# Side-chain changes in a minibinder against ribosomal protein bS16

The target was small ribosomal subunit protein bS16 from Bdellovibrionales.

Target sequence: MVVIRLARFGKKHLSLYRVTVADQKYAATGRYLEIVGHFNQIPKGKDVGLTLKMDRVNHWIKLGAKPTERVMGLIRKYEKTEQKT

Starting binder sequence: SSEEEYRERLREVTRKATIQLEIFEIIYKDLIERGAKKEDIEDQLEMVNIAKKARVEFLANYSGPDLTFSNFSKFFKARVQ

Backbone model:
Amino acid sequence: MVVIRLARFGKKHLSLYRVTVADQKYAATGRYLEIVGHFNQIPKGKDVGLTLKMDRVNHWIKLGAKPTERVMGLIRKYEKTEQKT
Amino acid sequence: SSEEEYRERLREVTRKATIQLEIFEIIYKDLIERGAKKEDIEDQLEMVNIAKKARVEFLANYSGPDLTFSNFSKFFKARVQ
């Protein structure tokens, strides 16, 4: 089954996160089909460091990939970072 | 007015810092659910706690033009180190 999930990289306090499309049977930091997002825990600009390629995310979902509950949570937060009030 | 500018800066920094904290909490929950190494779970919990304290302290001590998310991020980075 193809899933959309978080993958942790980096070291203590400098962890980098990717949102990856991968076959569920591979380890989270192992083989993947595509990287569709990133999260940098220390933002470098004037915005939160979450980036998602929503067109790619939606493409994979249409093909039957299953986002994890946590990835769905990230998508909701990403939409809030793109909003202005 | 300067008060309206202050309120807008406060709203914006609060919104972004809160979203950042919520993402840290999502990642923490993800690590627990997947049974990640204890070291990785503890590191993320520390990041959550640092972010909570930094948010409170920054909002309590900063005003005027320095009340920006960029300055919050520098403040947070200093506390992580």
């Amino acid at each position: 089954m193809v899933v959309i999930r978080l993958a942790r990289f980096g070291k203590k306090h400098l962890s980098l996160y990717r949102v990856t499309v991968a076959d569920q049977k591979y380890a989270a930091t192992g083989r993947y089909l595509e990287i569709v997002g990133h999260f940098n825990q220390i933002p470098k600009g004037k915005d939160v460091g979450l980036t998602l390629k929503m067109d790619r995310v939606n493409h994979w979902i249409k093909l039957g990939a299953k986002p994890t509950e946590r990835v769905m949570g990230l998508i909701r937060k990403y939409e809030k970072t793109e909003q202005k009030t | 007015s300067s008060e309206e500018e202050y309120r807008e800066r406060l709203r914006e920094v609060t919104r972004k810092a809160t979203i950042q904290l919520e993402i840290f909490e999502i990642i923490y929950k993800d690590l627990i659910e997947r049974g990640a190494k204890k070291e990785d779970i503890e590191d993320q919990l520390e990041m959550v706690n640092i972010a909570k304290k930094a948010r409170v302290e920054f909002l309590a001590n900063y005003s005027g033009p320095d009340l920006t998310f960029s300055n919050f991020s520098k403040f947070f980075k200093a506390r992580v180190q």

All structures and effects on binding reported here were computed, not measured.

## Design 1: F76N

The F76N change in binder helix 3 made predicted binding much weaker. F76 had only grazed target Q41 and I42, yet with asparagine the binder could not be placed reliably. Such light contacts did not explain the loss, although the ring may have supported the binder's own fold. The starting design remained the incumbent.

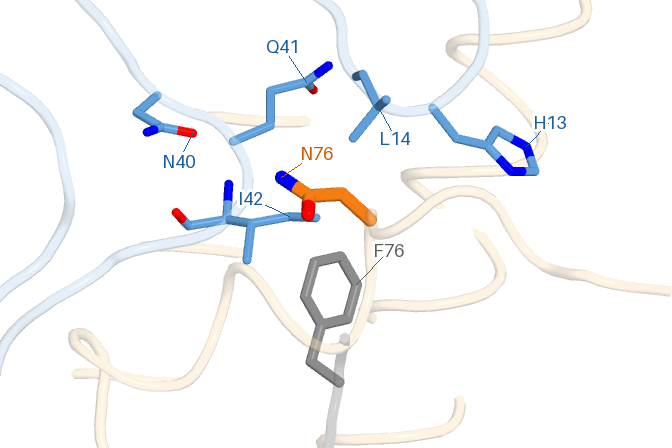
F76N superimposed on the earlier pose near target Q41 and I42, with the old side chain gray, the new one orange and target residues blue. Here and below, any dashes link polar atoms that lie close in one sampled model; only those that persist from model to model count as bonds in the text.

## Design 2: I23L

I23L, in helix 1, appeared to impair modelled binding and was discarded. Leucine met the same target residues as isoleucine: F39, L50, L74 and K77. However, binder Q20, I26 and D40 lost their packing against target P43, K77 and R8, respectively. Moving the side-chain branch may have altered how the helix sat on this largely nonpolar patch.

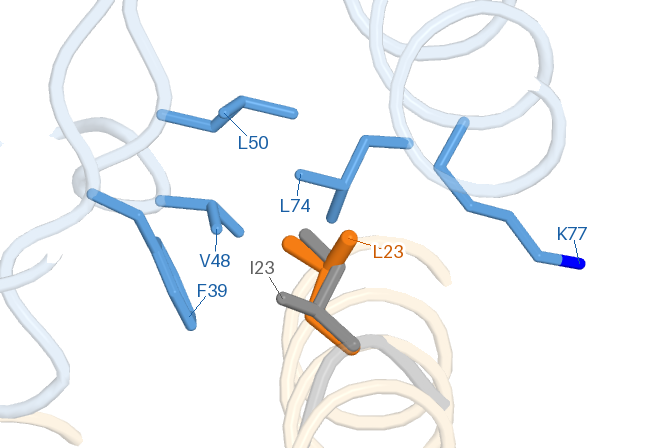
I23L beside target F39, L50, L74 and K77.

## Design 3: I19A

The change I19A was made in helix 1, and predicted binding declined. Isoleucine had rested against target V48, K80 and T81, whereas alanine scarcely reached V48. Binder R15 and Q20 also lost contacts. A methyl group was probably too small to cover this surface, and I19 was retained.

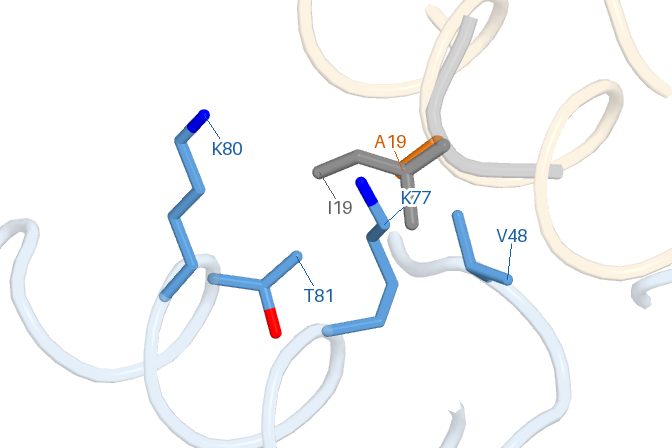
I19A beside target V48, K80 and T81.

## Design 4: R15S and K16W

The effect of R15S and K16W, both in helix 1, on predicted binding was negative. S15 lacked arginine's hydrogen bond to the backbone of target K80. W16 kept the bond to the target K46 backbone and lay against P43, D47 and V48, but could not replace lysine's salt bridge to D47. The added packing may not have repaid the lost polar contacts, although the two changes were not separated here. Neither was kept.

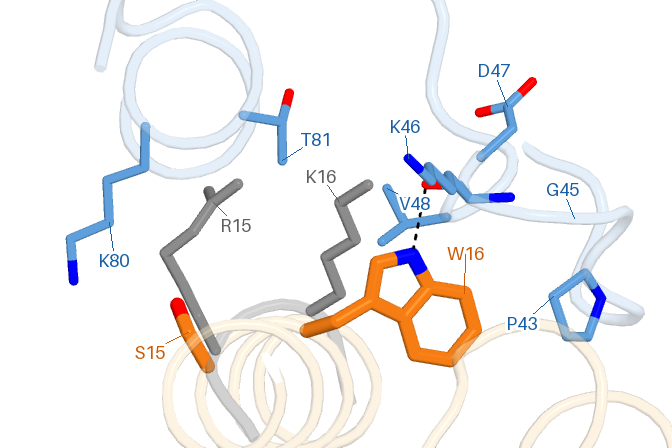
R15S and K16W near target P43, K46, D47, V48 and K80.

## Design 5: F69E

F69E, in helix 3, made computed binding weaker and was rejected. The ring had covered target loop residues P43, K46, D47 and V48, of which glutamate reached only K46. Binder K16 gained hydrogen bonds to the loop backbone but lost its salt bridge to target D47. A carboxylate probably suited this partly nonpolar, partly acidic site less well than a ring.

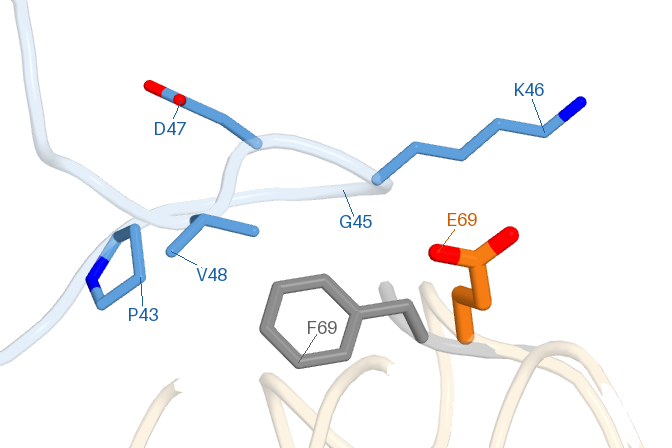
F69E beside target P43, K46, D47 and V48.

## Design 6: I23Y and F24W

Together, I23Y and F24W in helix 1 appeared to impair predicted binding severely. I23 had contacted target F39, L50, L74 and K77, and F24 had contacted target F39 and Q41. The new design gave no dependable pose and was discarded. Enlarging two neighbours at once may have crowded the interface, but neither change could be blamed individually.

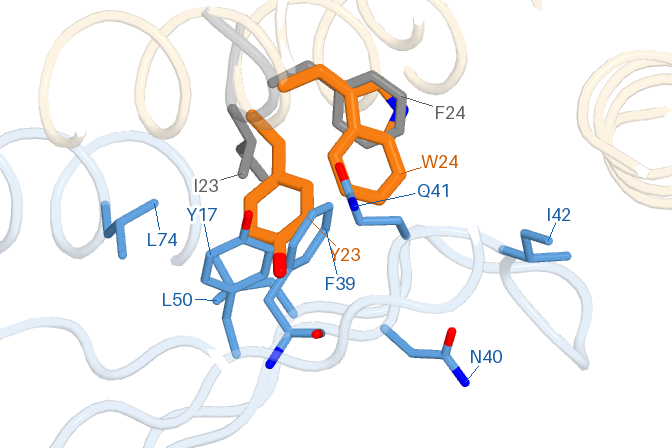
I23Y and F24W superimposed on the earlier pose near target F39, Q41, L50 and L74.

## Design 7: S70A

The change S70A was made in helix 3, and predicted binding stayed about the same. Removing the hydroxyl eliminated a hydrogen bond to the backbone of target G45, while binder Q20 gained one to the backbone of target Q41. The serine bond thus seemed dispensable or readily offset. The incumbent stood.

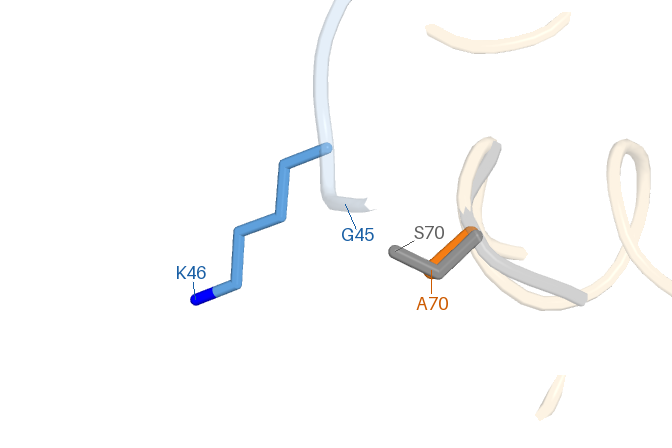
S70A beside target G45 and K46.

## Design 8: F24M

The effect of F24M on computed binding was positive. Methionine kept the contact with target F39 but gave up that with Q41. One turn away on helix 1, binder Q20 gained packing against target F39 and hydrogen bonds to the N40 and Q41 backbone, although binder R15 and I19 loosened their hold on target K80. The slimmer, more flexible side chain may have given Q20 room to settle. This design became the incumbent.

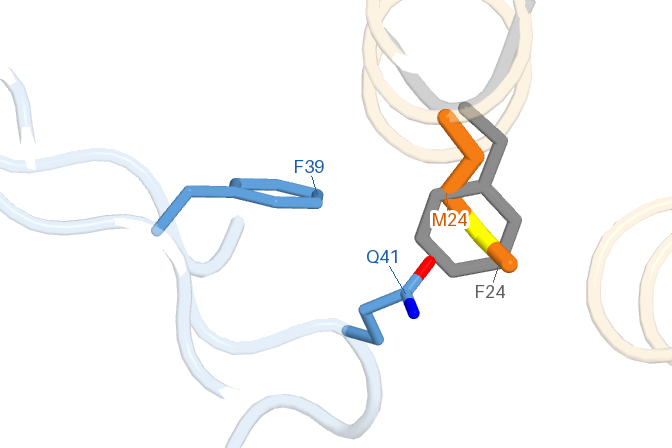
F24M beside target F39 and Q41.

## Design 9: K77Y

K77Y, in binder helix 3, made essentially no difference to predicted binding and was not adopted. Lysine and tyrosine both leaned on target I42, suggesting that an aliphatic stem served this nonpolar contact as well as a ring.

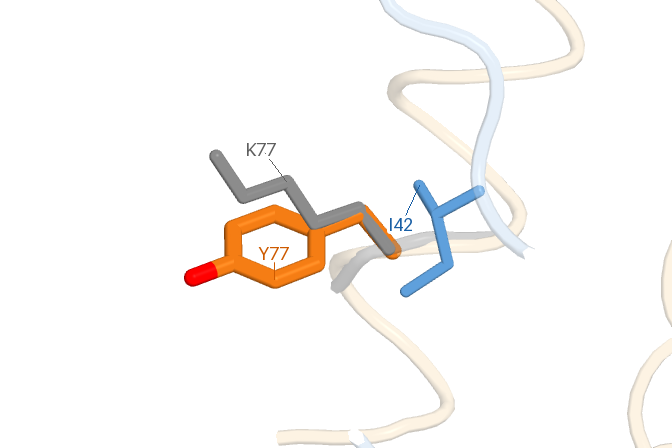
Binder K77Y beside target I42.

## Design 10: R15S

R15S alone appeared to have no appreciable effect on modelled binding. In the incumbent, this helix 1 arginine only brushed target K80 and T81, so serine, which made no lasting contact, probably gave up little. This pointed to K16W as the liability in design 4, though only tentatively, because R15 had a hydrogen bond to lose in that background. R15 was retained.

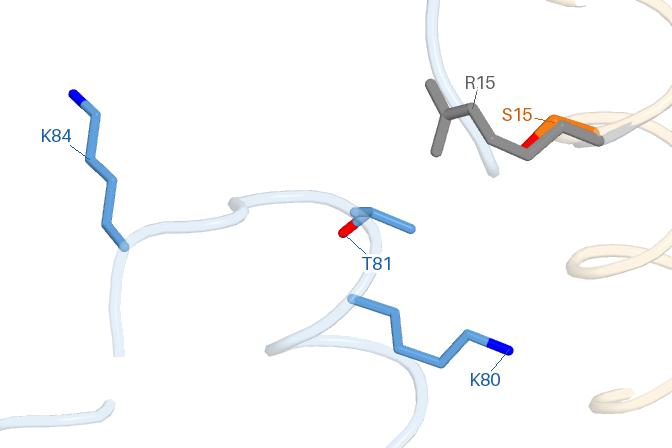
R15S near target K80, T81 and K84.

## Design 11: R34Q

The change R34Q was made in helix 1, with no clear shift in predicted binding. Arginine had donated a hydrogen bond to the backbone of target L6, whereas glutamine found no stable partner. That bond and the positive charge apparently brought little net benefit. The incumbent was unchanged.

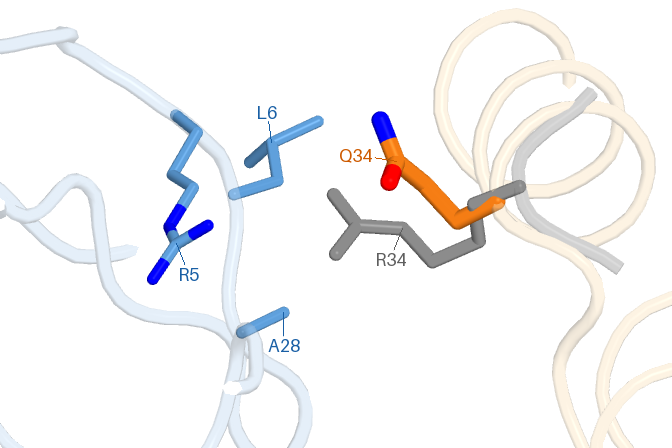
R34Q near target R5, L6 and A28.

## Design 12: E22Q

The effect of E22Q, in helix 1, on predicted binding was neutral. The salt bridge to target K77 became a hydrogen bond with packing preserved, and binder Q44 gained packing against target Y17. An uncharged polar partner seemed sufficient for this lysine. The change was not carried forward.

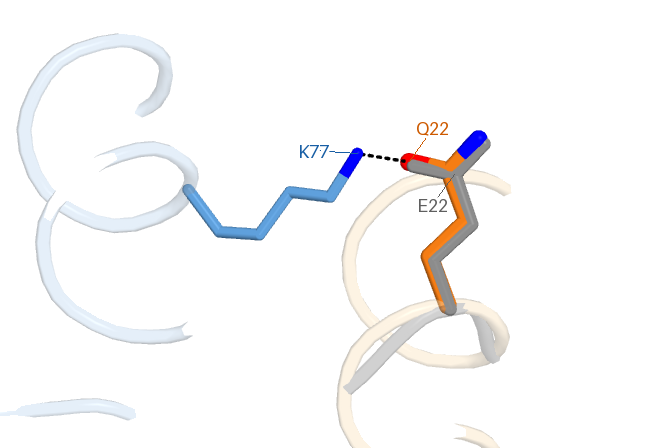
E22Q beside target K77.

## Design 13: I23Y and K29E

I23Y and K29E, both in helix 1, together made predicted binding stronger. Y23 placed a larger side chain against the same target residues as isoleucine: F39, L50, L74 and K77. At position 29, a lysine lying against the like-charged target R70 gave way to a glutamate that formed a salt bridge with it. Elsewhere, the binder V80 backbone gained a hydrogen bond to target H13, while binder Q20 and I26 lost some packing.

Either change could have contributed, and both entered the new incumbent. Tyrosine was evidently tolerated beside M24, suggesting that the difficulty in design 6 lay with W24 or its pairing with Y23.

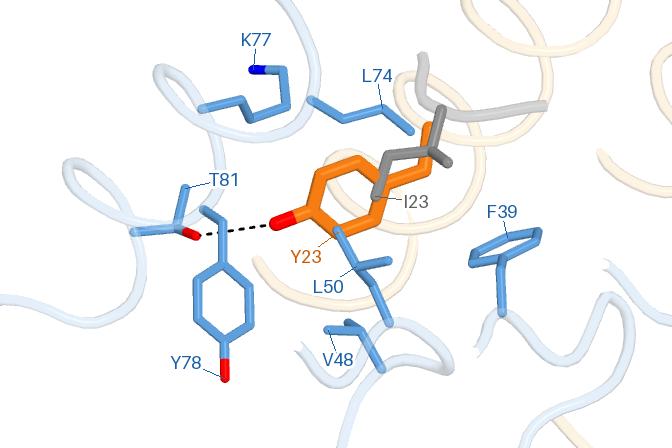
I23Y beside target F39, L50, L74, K77 and T81.

## Design 14: S73R

S73R, in helix 3, appeared to impair computed binding greatly and was discarded. Serine had sat against target P43, whereas arginine held no consistent contact with the target. A long, charged side chain probably could not be accommodated where the helix approached this loop.

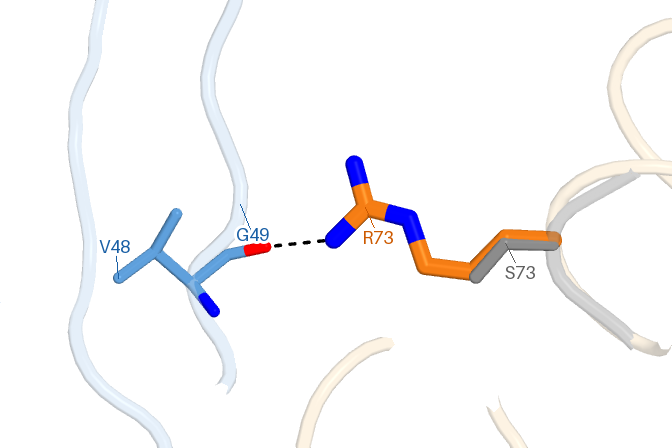
S73R near target V48 and G49, with the earlier binder superimposed on the new pose.

## Design 15: Q20F

The change Q20F was made in helix 1, and predicted binding fell sharply. Glutamine had contacted target F39 and P43 while hydrogen bonding to the backbone of N40, Q41 and G49. Phenylalanine touched target F39, Q41, P43 and V48 but could make none of those bonds, and binder K16 lost its salt bridge to target D47. The ring probably covered backbone polar groups without satisfying them. Q20 was retained.

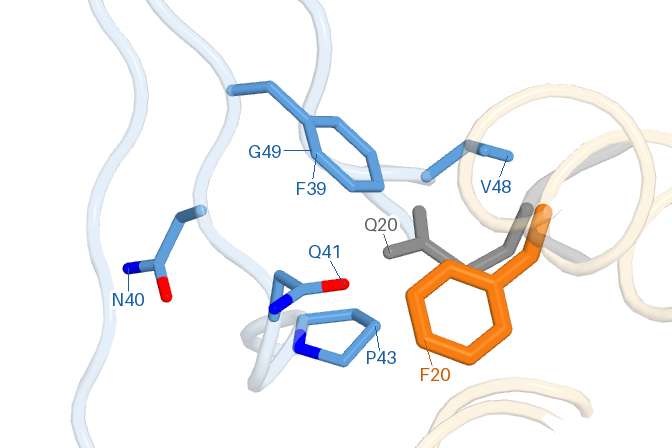
Q20F among target F39, N40, Q41, P43, V48 and G49.

## Design 16: R34Y

The effect of R34Y on modelled binding was roughly neutral. Tyrosine exchanged arginine's hydrogen bond to the target L6 backbone for packing against target T68, apparently an even trade. The incumbent stood.

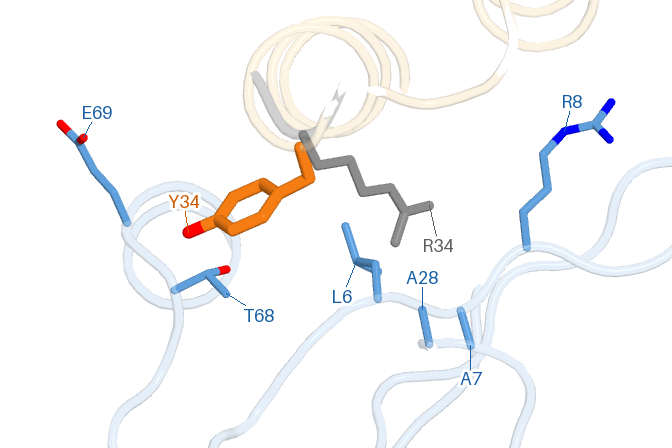
R34Y near target L6, R8, T68 and E69.

## Design 17: R34E

R34E made predicted binding stronger and was carried into the new incumbent. Glutamate lost the bond to the target L6 backbone and rested against T68. Binder I27 gained packing against target L6, and binder D30 a hydrogen bond to target T68, although binder E33 came near the like-charged target E69.

Neither removing the positive charge with glutamine nor reaching T68 with tyrosine had sufficed. The negative charge itself may therefore have helped, near a target surface bearing R8 and R70, even though E34 formed no salt bridge.

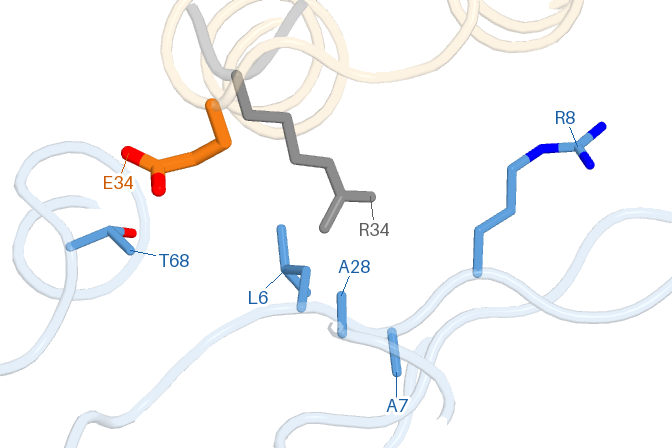
R34E near target L6, R8 and T68.

## Design 18: D30N

D30N, in helix 1, appeared to impair predicted binding and was rejected. Asparagine still lay against target L6 and R70 but lost the hydrogen bond to T68. Binder I27 and E34 also lost their contacts with target L6 and T68, respectively. Because the two side chains are similar in size, the carboxylate probably mattered, both as a hydrogen-bond acceptor and as a charge beside target R70.

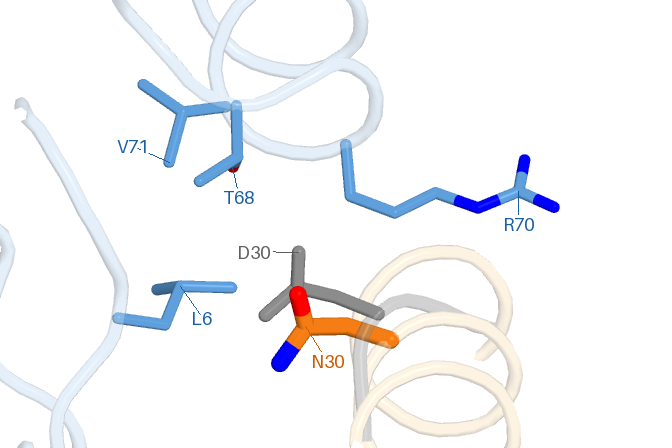
D30N beside target L6, T68 and R70.

## Design 19: Y23I

The reverting change Y23I was made, and the outcome was a large decline in predicted binding. In the incumbent, Y23 contacted target F39, V48, L50, L74 and K77 and hydrogen bonded to T81 and E82. Isoleucine lost the V48 contact and both bonds. Binder Q20 and I26 regained some packing, but I27, D30 and E33 lost contacts farther along helix 1. This comparison isolated the value of tyrosine in this background, probably owed to its reach and its hydroxyl. Y23 was retained.

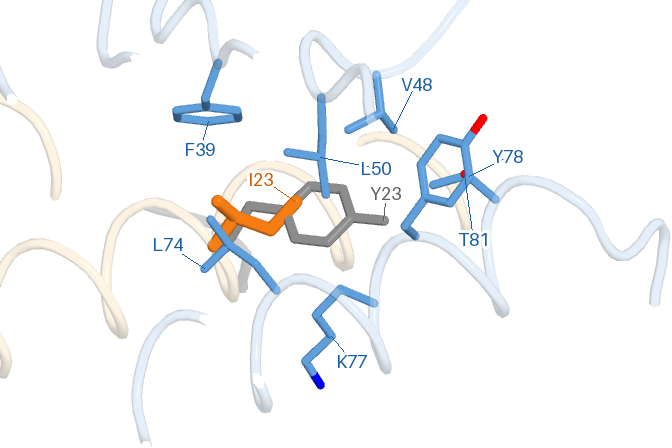
Y23I beside target F39, V48, L50, L74, K77 and T81.

## Final design and target preferences

Design 17, carrying I23Y, F24M, K29E and R34E, was the best overall. It was predicted to bind far better than the starting design, through a confidently modelled interface.

Final binder sequence: SSEEEYRERLREVTRKATIQLEYMEIIYEDLIEEGAKKEDIEDQLEMVNIAKKARVEFLANYSGPDLTFSNFSKFFKARVQ

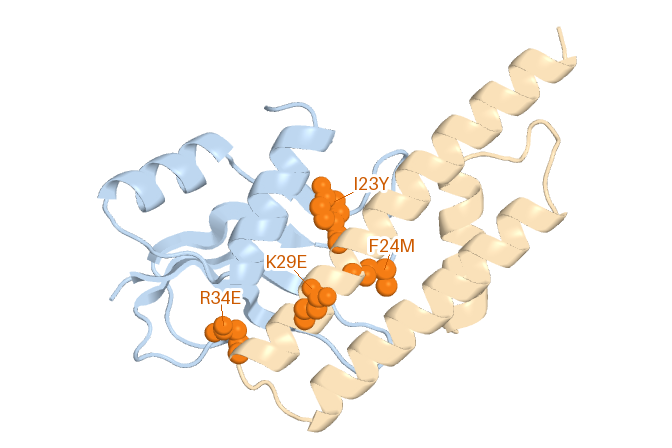
The final complex, with the target pale blue, the binder pale orange and the side chains that differ from the start shown as orange spheres.

The predictions favored an interface carried mainly by binder helix 1, with nonpolar side chains over target F39, V48, L50 and L74. They preferred tyrosine at position 23, where it could also reach polar partners, methionine over phenylalanine at 24, and isoleucine over alanine at 19. Within this patch, they favored a glutamine at 20 that could satisfy the target's loop backbone.

Near target T68 and R70, the predictions favored acidic side chains. Single changes supported D30 and E34, whereas E29 formed a plausible salt bridge but was never tested alone. In helix 2, binder D40, D43 and E46 paired with target R8 or K12, though these positions were not varied. Along the target loop from Q41 to V48, the preferred binder kept phenylalanine at 69 and 76, a small residue at 73 and probably lysine at 16. Binder positions 15, 22, 70 and 77 tolerated the single changes tried.

The predictions argued against making F69 or F76 polar, placing a long charged residue at 73, enlarging 23 and 24 together, neutralizing D30, or trading the hydrogen bonds of Q20 for more nonpolar contact.